Biochemist: The target is a polyketide cyclase from Hoyosellaceae, and this site mixes tryptophans, prolines and aliphatic side chains with lysine and arginine. How does a minibinder cover so much greasy surface while accommodating those charges?

The target sequence: MASRYRTRATPDTVWHILCDPWLYAGWVVGSSRIRGTDEGWPNEGSRFYHSVGFWPLLNDNYTEVVSCDPGRMIELAAHSWPAGKARVRVSLTKDPEGCAMVLEEWVESWPWRQVPKRVQEKLAGPRNKECLRRLALIAEGRRE

The starting binder: EFFLLNVDYSNFSKDELAAILKVFIPEFNMVQKDGPERMSPEQYESQLSTIRKLRRKVRKAMQ

Here is the predicted structure of the unmutated complex.
Amino acid sequence: MASRYRTRATPDTVWHILCDPWLYAGWVVGSSRIRGTDEGWPNEGSRFYHSVGFWPLLNDNYTEVVSCDPGRMIELAAHSWPAGKARVRVSLTKDPEGCAMVLEEWVESWPWRQVPKRVQEKLAGPRNKECLRRLALIAEGRRE
Amino acid sequence: EFFLLNVDYSNFSKDELAAILKVFIPEFNMVQKDGPERMSPEQYESQLSTIRKLRRKVRKAMQ
């Protein structure tokens, strides 16, 4: 499933935000705290470590880069305990007024894989569009 | 913030809510069983509180 959002910020500005793993808590809805990061972010195989929920309601989770095309696309594997894997791809395309952002998400593991797609879209669609809206706000607040 | 607590479950049908509970229940049971080994007592009690709130929200919307 895919969510789309346009920003007046450039693709390079958005990309620099995606290259900073400490900023993910600011735009990813449901991720409240970054616990640590690998030095090589966003190189393939690098991770950031995060918690979900309000402090002190924290679970140890991590997100790993599975594919990276600098300035254009990053694909992430999000891992959560007790058992869950989701794949997330953020793609950036230059347009006349800035940048078109696309966030694609699909679940890879039980039990979420068994949830009907329409239900997953109702649960995650608004969240994913809000993630993009926050990413756009962070990007638009930066100077270039 | 814990995004599932902020979802408006009144926009879901009873069949959709049942499908959601089928996922929540196994996840919640794993947290209850294994949580004490994975987190502090304070974190565990907070997770249990969150689980109870989620279950109540979904069940209330089914009524």

Structural biologist: We can compare designs, each built on the best design so far. All structures and binding changes here are computed, not measured.

Biochemist: Binder Phe3 rests on target Arg127, while Glu16 touches Val119 and forms salt bridges with Arg118 and Lys122. Is binding lower or higher after Phe3Glu and Glu16Arg?

Structural biologist: Lower, by prediction, with no reliable placement of the binder. Losing the ring and putting arginine beside positive charges may both cost.

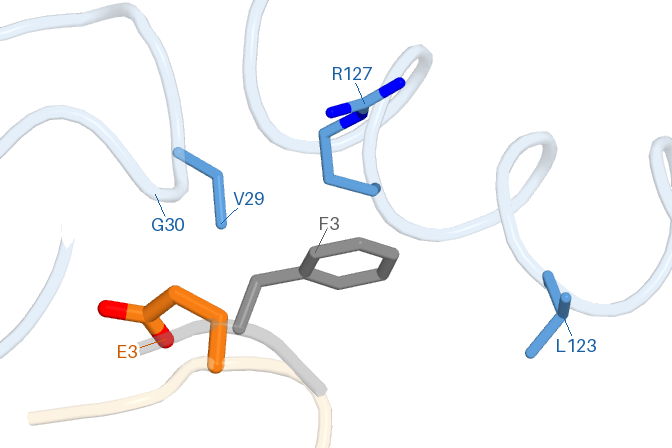
Phe3Glu overlaid on the earlier pose, with the old side chain gray, the new orange, and target residues including Leu123 and Arg127 blue. Here and below, any dashes link polar atoms that lie close in one sampled model; the description keeps to bonds found in a majority of the models.

Biochemist: Binder Phe12 lies against target Lys122 and Leu123. Should I worry about Phe3Val with Phe12Tyr?

Structural biologist: Yes, binding is predicted to worsen. The pose is uncertain, so contacts cannot say why.

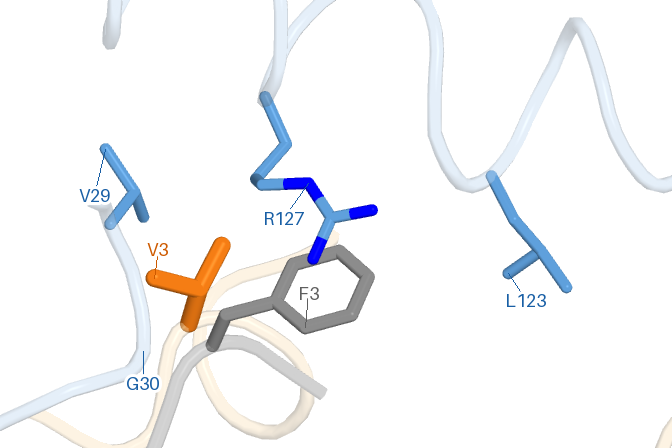
Phe3Val overlaid on the earlier pose, near target Leu123 and Arg127.

Biochemist: In the binder's second helix, Phe24 touches target Trp112; in its third, Gln47 grazes target Leu58 and Asn59. Is the Phe24Val, Gln47Ala design a stronger binder?

Structural biologist: Yes, predicted to be far stronger, and both mutations carry forward. Val24 keeps Trp112 and Ala47 grazes Leu58. Binder Phe3, Leu4 and Tyr9 gain target Ala124, Trp112 and Leu123, respectively. Less bulk may let the binder settle closer, though neither mutation can be credited alone.

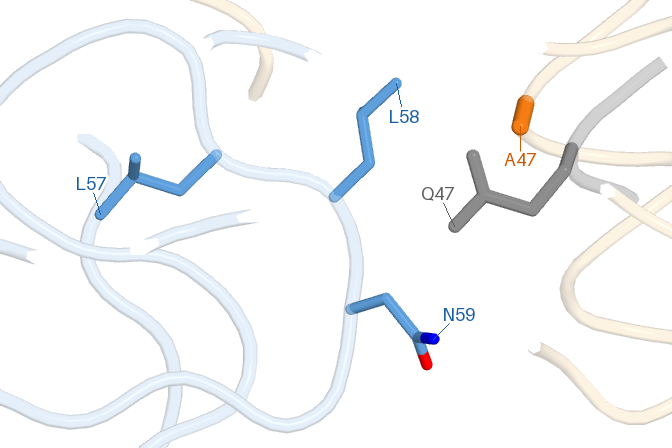
Gln47Ala near target Leu58 and Asn59.

Biochemist: Binder Glu16 now meets target Val119 and Lys122, while Met30 covers Pro82, Trp110 and Pro111. Is Glu16Ile with Met30Glu bad news?

Structural biologist: Yes, predicted binding suffers greatly, and no dependable pose emerges. Removing a salt bridge and pushing charge onto nonpolar rings are plausible causes.

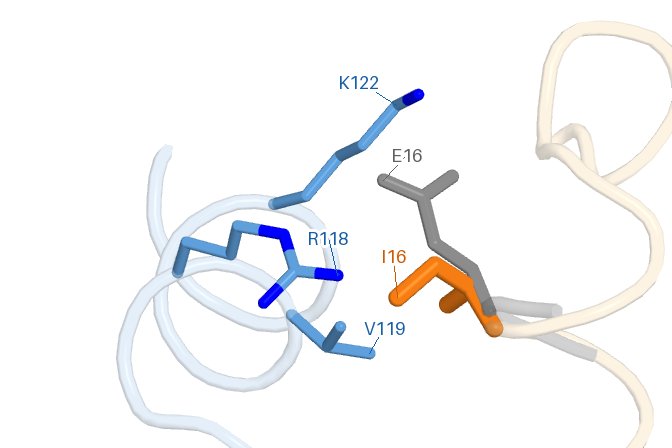
Glu16Ile overlaid on the earlier pose, near target Arg118, Val119 and Lys122.

Biochemist: Binder Pro26, in the second helix, touches target Trp110. How does Pro26Ala rank against the best design so far?

Structural biologist: Above it in predicted binding, so it stays. Ala26 keeps Trp110, and binder Met30 gains target Trp81. Alanine probably suits the helix better, restoring the backbone NH that proline lacks.

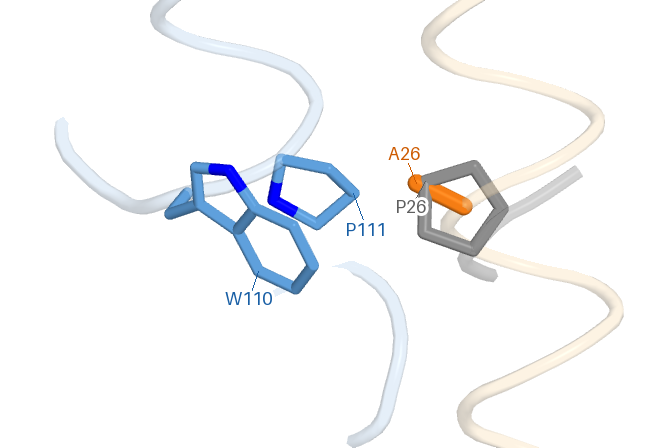
Pro26Ala beside target Trp110 and Pro111.

Biochemist: Binder Leu4 contacts target Pro56, Trp112 and Leu123, and loop residue Tyr9 also meets Leu123. Does binding rise or fall with Leu4Asn and Tyr9Val?

Structural biologist: It is predicted to fall sharply. The binder shifts: Asn4 only brushes target Val29 and Arg127, Val9 has no lasting contact, and Phe3 loses Ala124 and Arg127. The hydrophobic cluster around Leu123 seems to unravel.

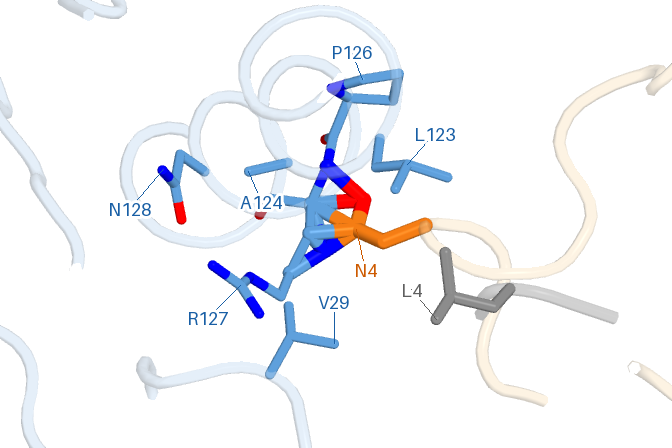
Leu4Asn near target Val29 and Arg127, with the old binder overlaid on the new pose.

Biochemist: Binder Ile20 touches target Trp112, Val119 and Leu123. Glu27 lies against target Leu57, Pro82 and Trp112, hydrogen-bonding to the tryptophan. Should Ile20Leu with Glu27Thr concern me?

Structural biologist: Yes, modelled binding worsens. Leu20 loses Val119, and Thr27 keeps the hydrogen bond but loses Leu57. Contacts gained elsewhere apparently fail to compensate.

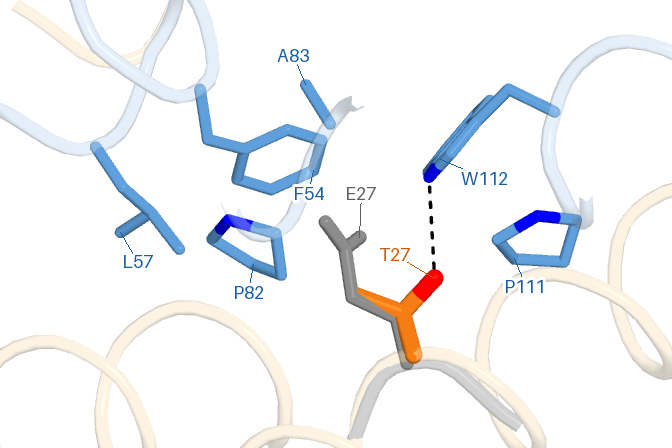
Glu27Thr near target Leu57, Pro82 and Trp112.

Biochemist: Binder Phe2 rests on target Pro56 and Leu57. Does Phe2Asn with Glu27Met bind more strongly?

Structural biologist: No, it is predicted to bind about as well, and is not kept. Asn2 makes no persistent contact, while Met27 meets target Pro82, Ala83 and Trp112. Nonpolar packing may offset the lost hydrogen bond.

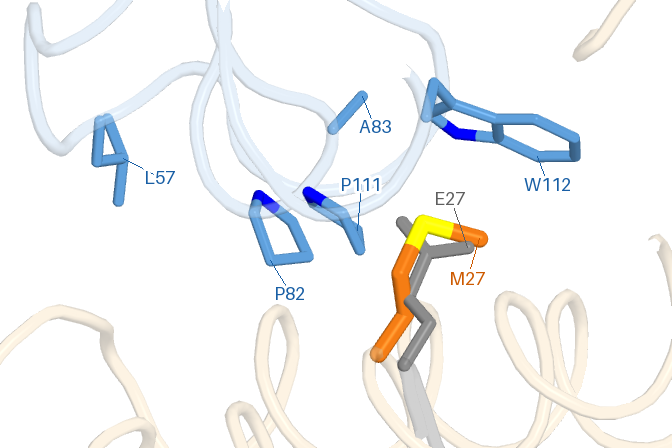
Glu27Met near target Pro82, Ala83 and Trp112.

Biochemist: Binder Phe3 currently touches target Trp55, Pro56, Ala124 and Arg127. Does Phe2His with Phe3Trp spell trouble?

Structural biologist: No, the prediction is neutral, and the best design so far stands. His2 keeps only Pro56, Trp3 covers Leu123, Ala124 and Arg127, and binder Leu4 loses Leu123. Gains and losses may cancel.

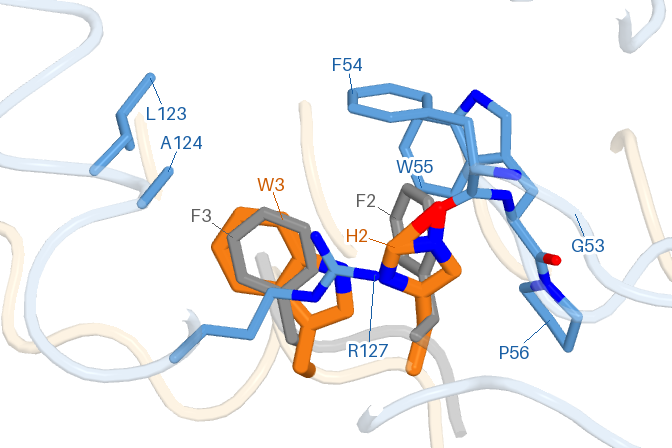
Phe2His and Phe3Trp near target Pro56, Leu123 and Arg127.

Biochemist: Binder Ala19 just reaches target Val115 and Pro116. Where does Phe3Trp with Ala19Trp rank?

Structural biologist: Above the best design so far in predicted binding, so both carry forward. Trp3 again covers Leu123, Ala124 and Arg127, while Trp19 spreads over target Gln114, Val115 and Pro116. Covering that underused patch probably helps, but no design isolates Ala19Trp.

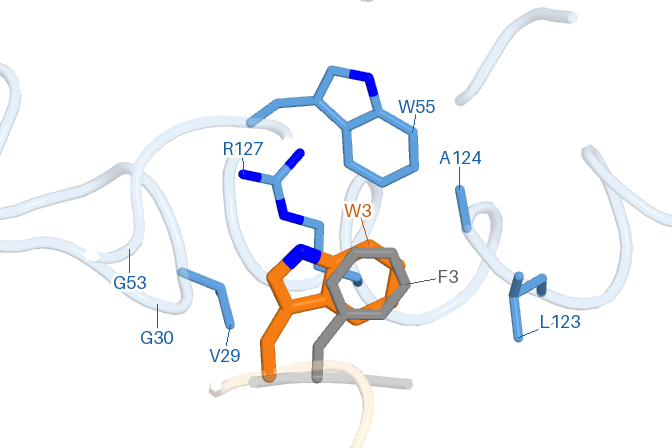
Phe3Trp beside target Leu123, Ala124 and Arg127.

Biochemist: Binder Ile20 now sits on target Val119 and Leu123, and Asp34 on Trp81. Is binding lower or higher after Ile20Trp and Asp34Ile?

Structural biologist: Much lower, as computed. Trp20 trades Val119 for Trp112, Ile34 finds no stable partner, and binder Trp19 loses Gln114 and Val115. The bigger ring may dislodge its neighbour.

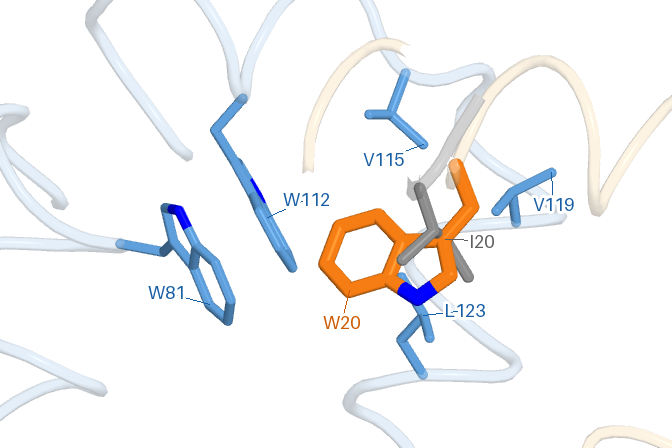
Ile20Trp among target Trp112, Val119 and Leu123.

Biochemist: Binder Glu27 touches target Pro82 and Pro111 and hydrogen-bonds to Trp112, while Arg38 lies on Trp81. Should I be wary of Glu27Arg with Arg38Gln?

Structural biologist: Yes, binding is predicted to worsen greatly. Gln38 keeps Trp81, but Arg27 loses the hydrogen bond and merely skims the surface. Since methionine was tolerated without that bond, arginine's size or charge may be the problem.

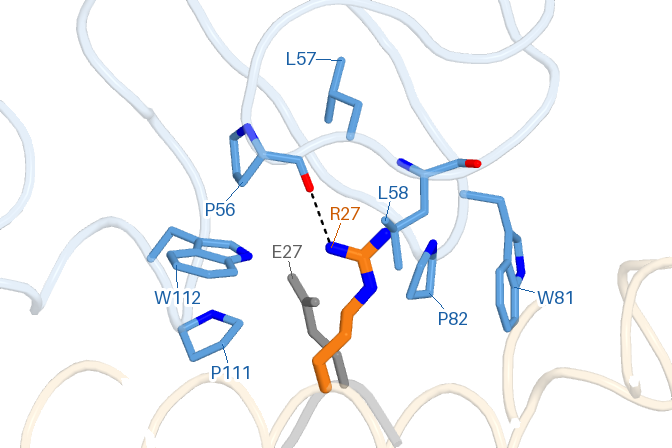
Glu27Arg near target Pro82, Pro111 and Trp112.

Biochemist: Binder Glu1 has no regular partner, and Val23 nestles against target Pro111 and Trp112. Is Glu1Gly with Val23Arg stronger?

Structural biologist: No, it is predicted to be far weaker. Arg23 adds hydrogen bonds to target Gln114 and the Pro111 backbone, yet binder Leu4, Glu27 and Met30 each lose packing. Accommodating arginine probably disturbs the wider fit.

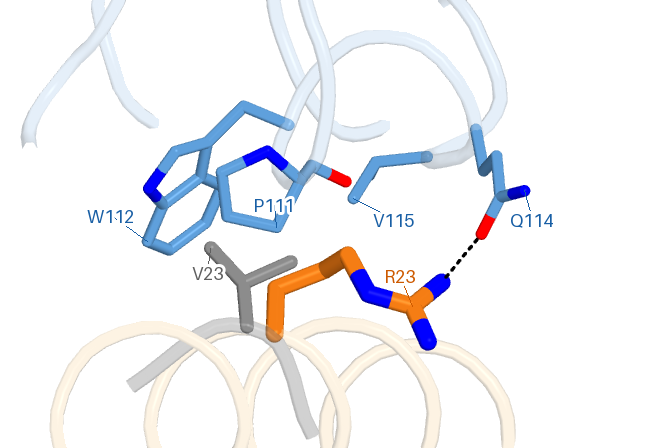
Val23Arg near target Pro111, Trp112 and Gln114.

Biochemist: Binder Tyr9 touches target Leu123, and Met30 spans Trp81, Pro82 and Trp110. Is Tyr9Gly with Met30Phe bad news?

Structural biologist: Yes, modelled binding suffers badly. Gly9 loses Leu123, Phe30 loses Trp81, and binder Glu27 leaves both prolines. Glycine may loosen the loop, and a rigid ring may fit less well than methionine.

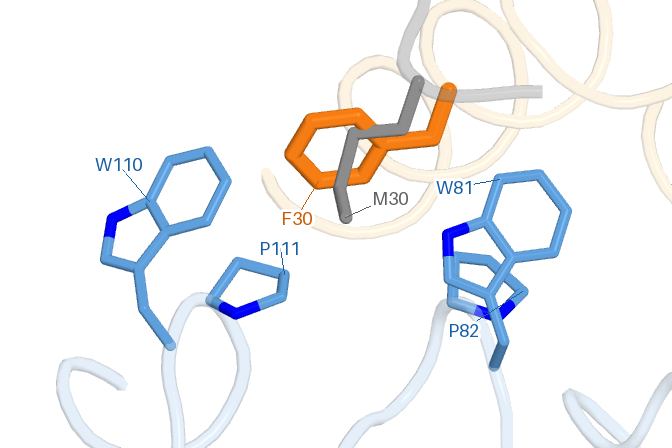
Met30Phe near target Trp81, Pro82 and Trp110.

Biochemist: Binder Ala26 contacts target Trp110. How does Ala26Phe rank?

Structural biologist: Below the best design so far in predicted binding. Phe26 adds target Pro111, but binder Met30 loses Trp110, and Trp3 loses Leu123 and Ala124. Bulk here may lever other contacts apart.

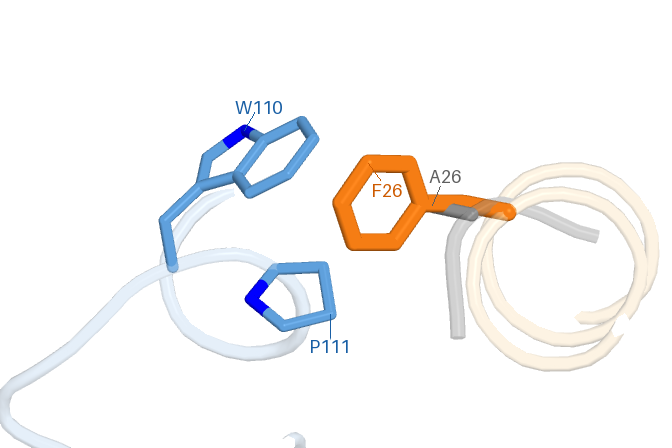
Ala26Phe beside target Trp110 and Pro111.

Biochemist: Binder Leu4 touches target Trp112 and Leu123, and Val23 meets Pro111 and Trp112. Which way does binding move with Leu4Phe and Val23Leu?

Structural biologist: Down, by prediction. Phe4 meets target Phe54 instead. Leu23 keeps its partners, but binder Glu27 loses Pro111 and its hydrogen bond to Trp112. Either larger side chain could be a poor fit.

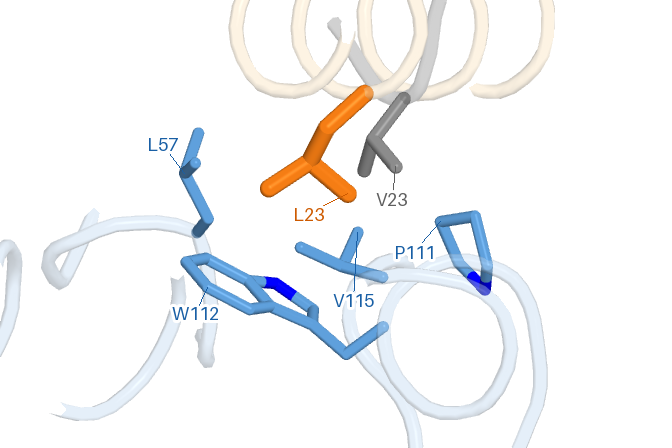
Val23Leu near target Pro111 and Trp112.

Biochemist: Which design is best overall?

Structural biologist: The one carrying Phe3Trp, Ala19Trp, Phe24Val, Pro26Ala and Gln47Ala. It is predicted to bind far better than the start, with a confidently modelled interface.

Its sequence: EFWLLNVDYSNFSKDELAWILKVVIAEFNMVQKDGPERMSPEQYESALSTIRKLRRKVRKAMQ

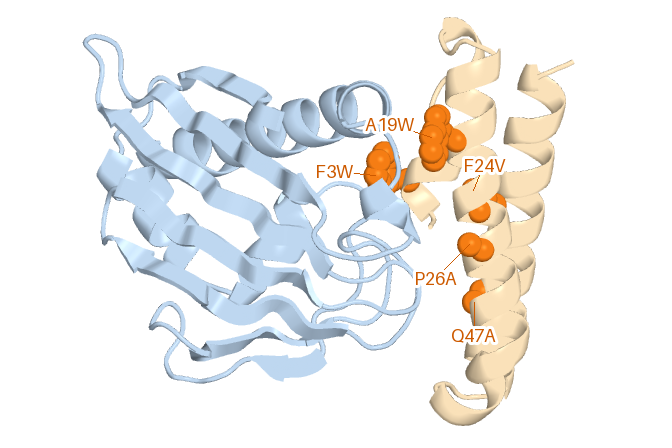
The final complex, with the target pale blue, the binder pale orange, and side chains that differ from the start as orange spheres.

Biochemist: So what does this target want?

Structural biologist: The predictions favor broad, closely fitted nonpolar coverage. Binder Trp3, Leu4, Val7, Tyr9, Phe12 and Ile20 surround target Leu123, while Trp19 covers Gln114 through Pro116. Binder Met30, Val31, Asp34, Arg38 and Met39 gather around target Trp81. Between these patches, compact side chains are favored: valine at binder positions 23 and 24 and alanine at 26. Binder Glu16 pairs with target Lys122, and Glu27 hydrogen-bonds to Trp112, though methionine also appears tolerated at 27.

Most mutations came in pairs, so individual blame is tentative. Still, the predictions argue against extra bulk at binder positions 20, 23 and 26, arginine at 23 or 27, glutamate or phenylalanine at 30, giving up Glu16, and stripping the side chains around target Leu123.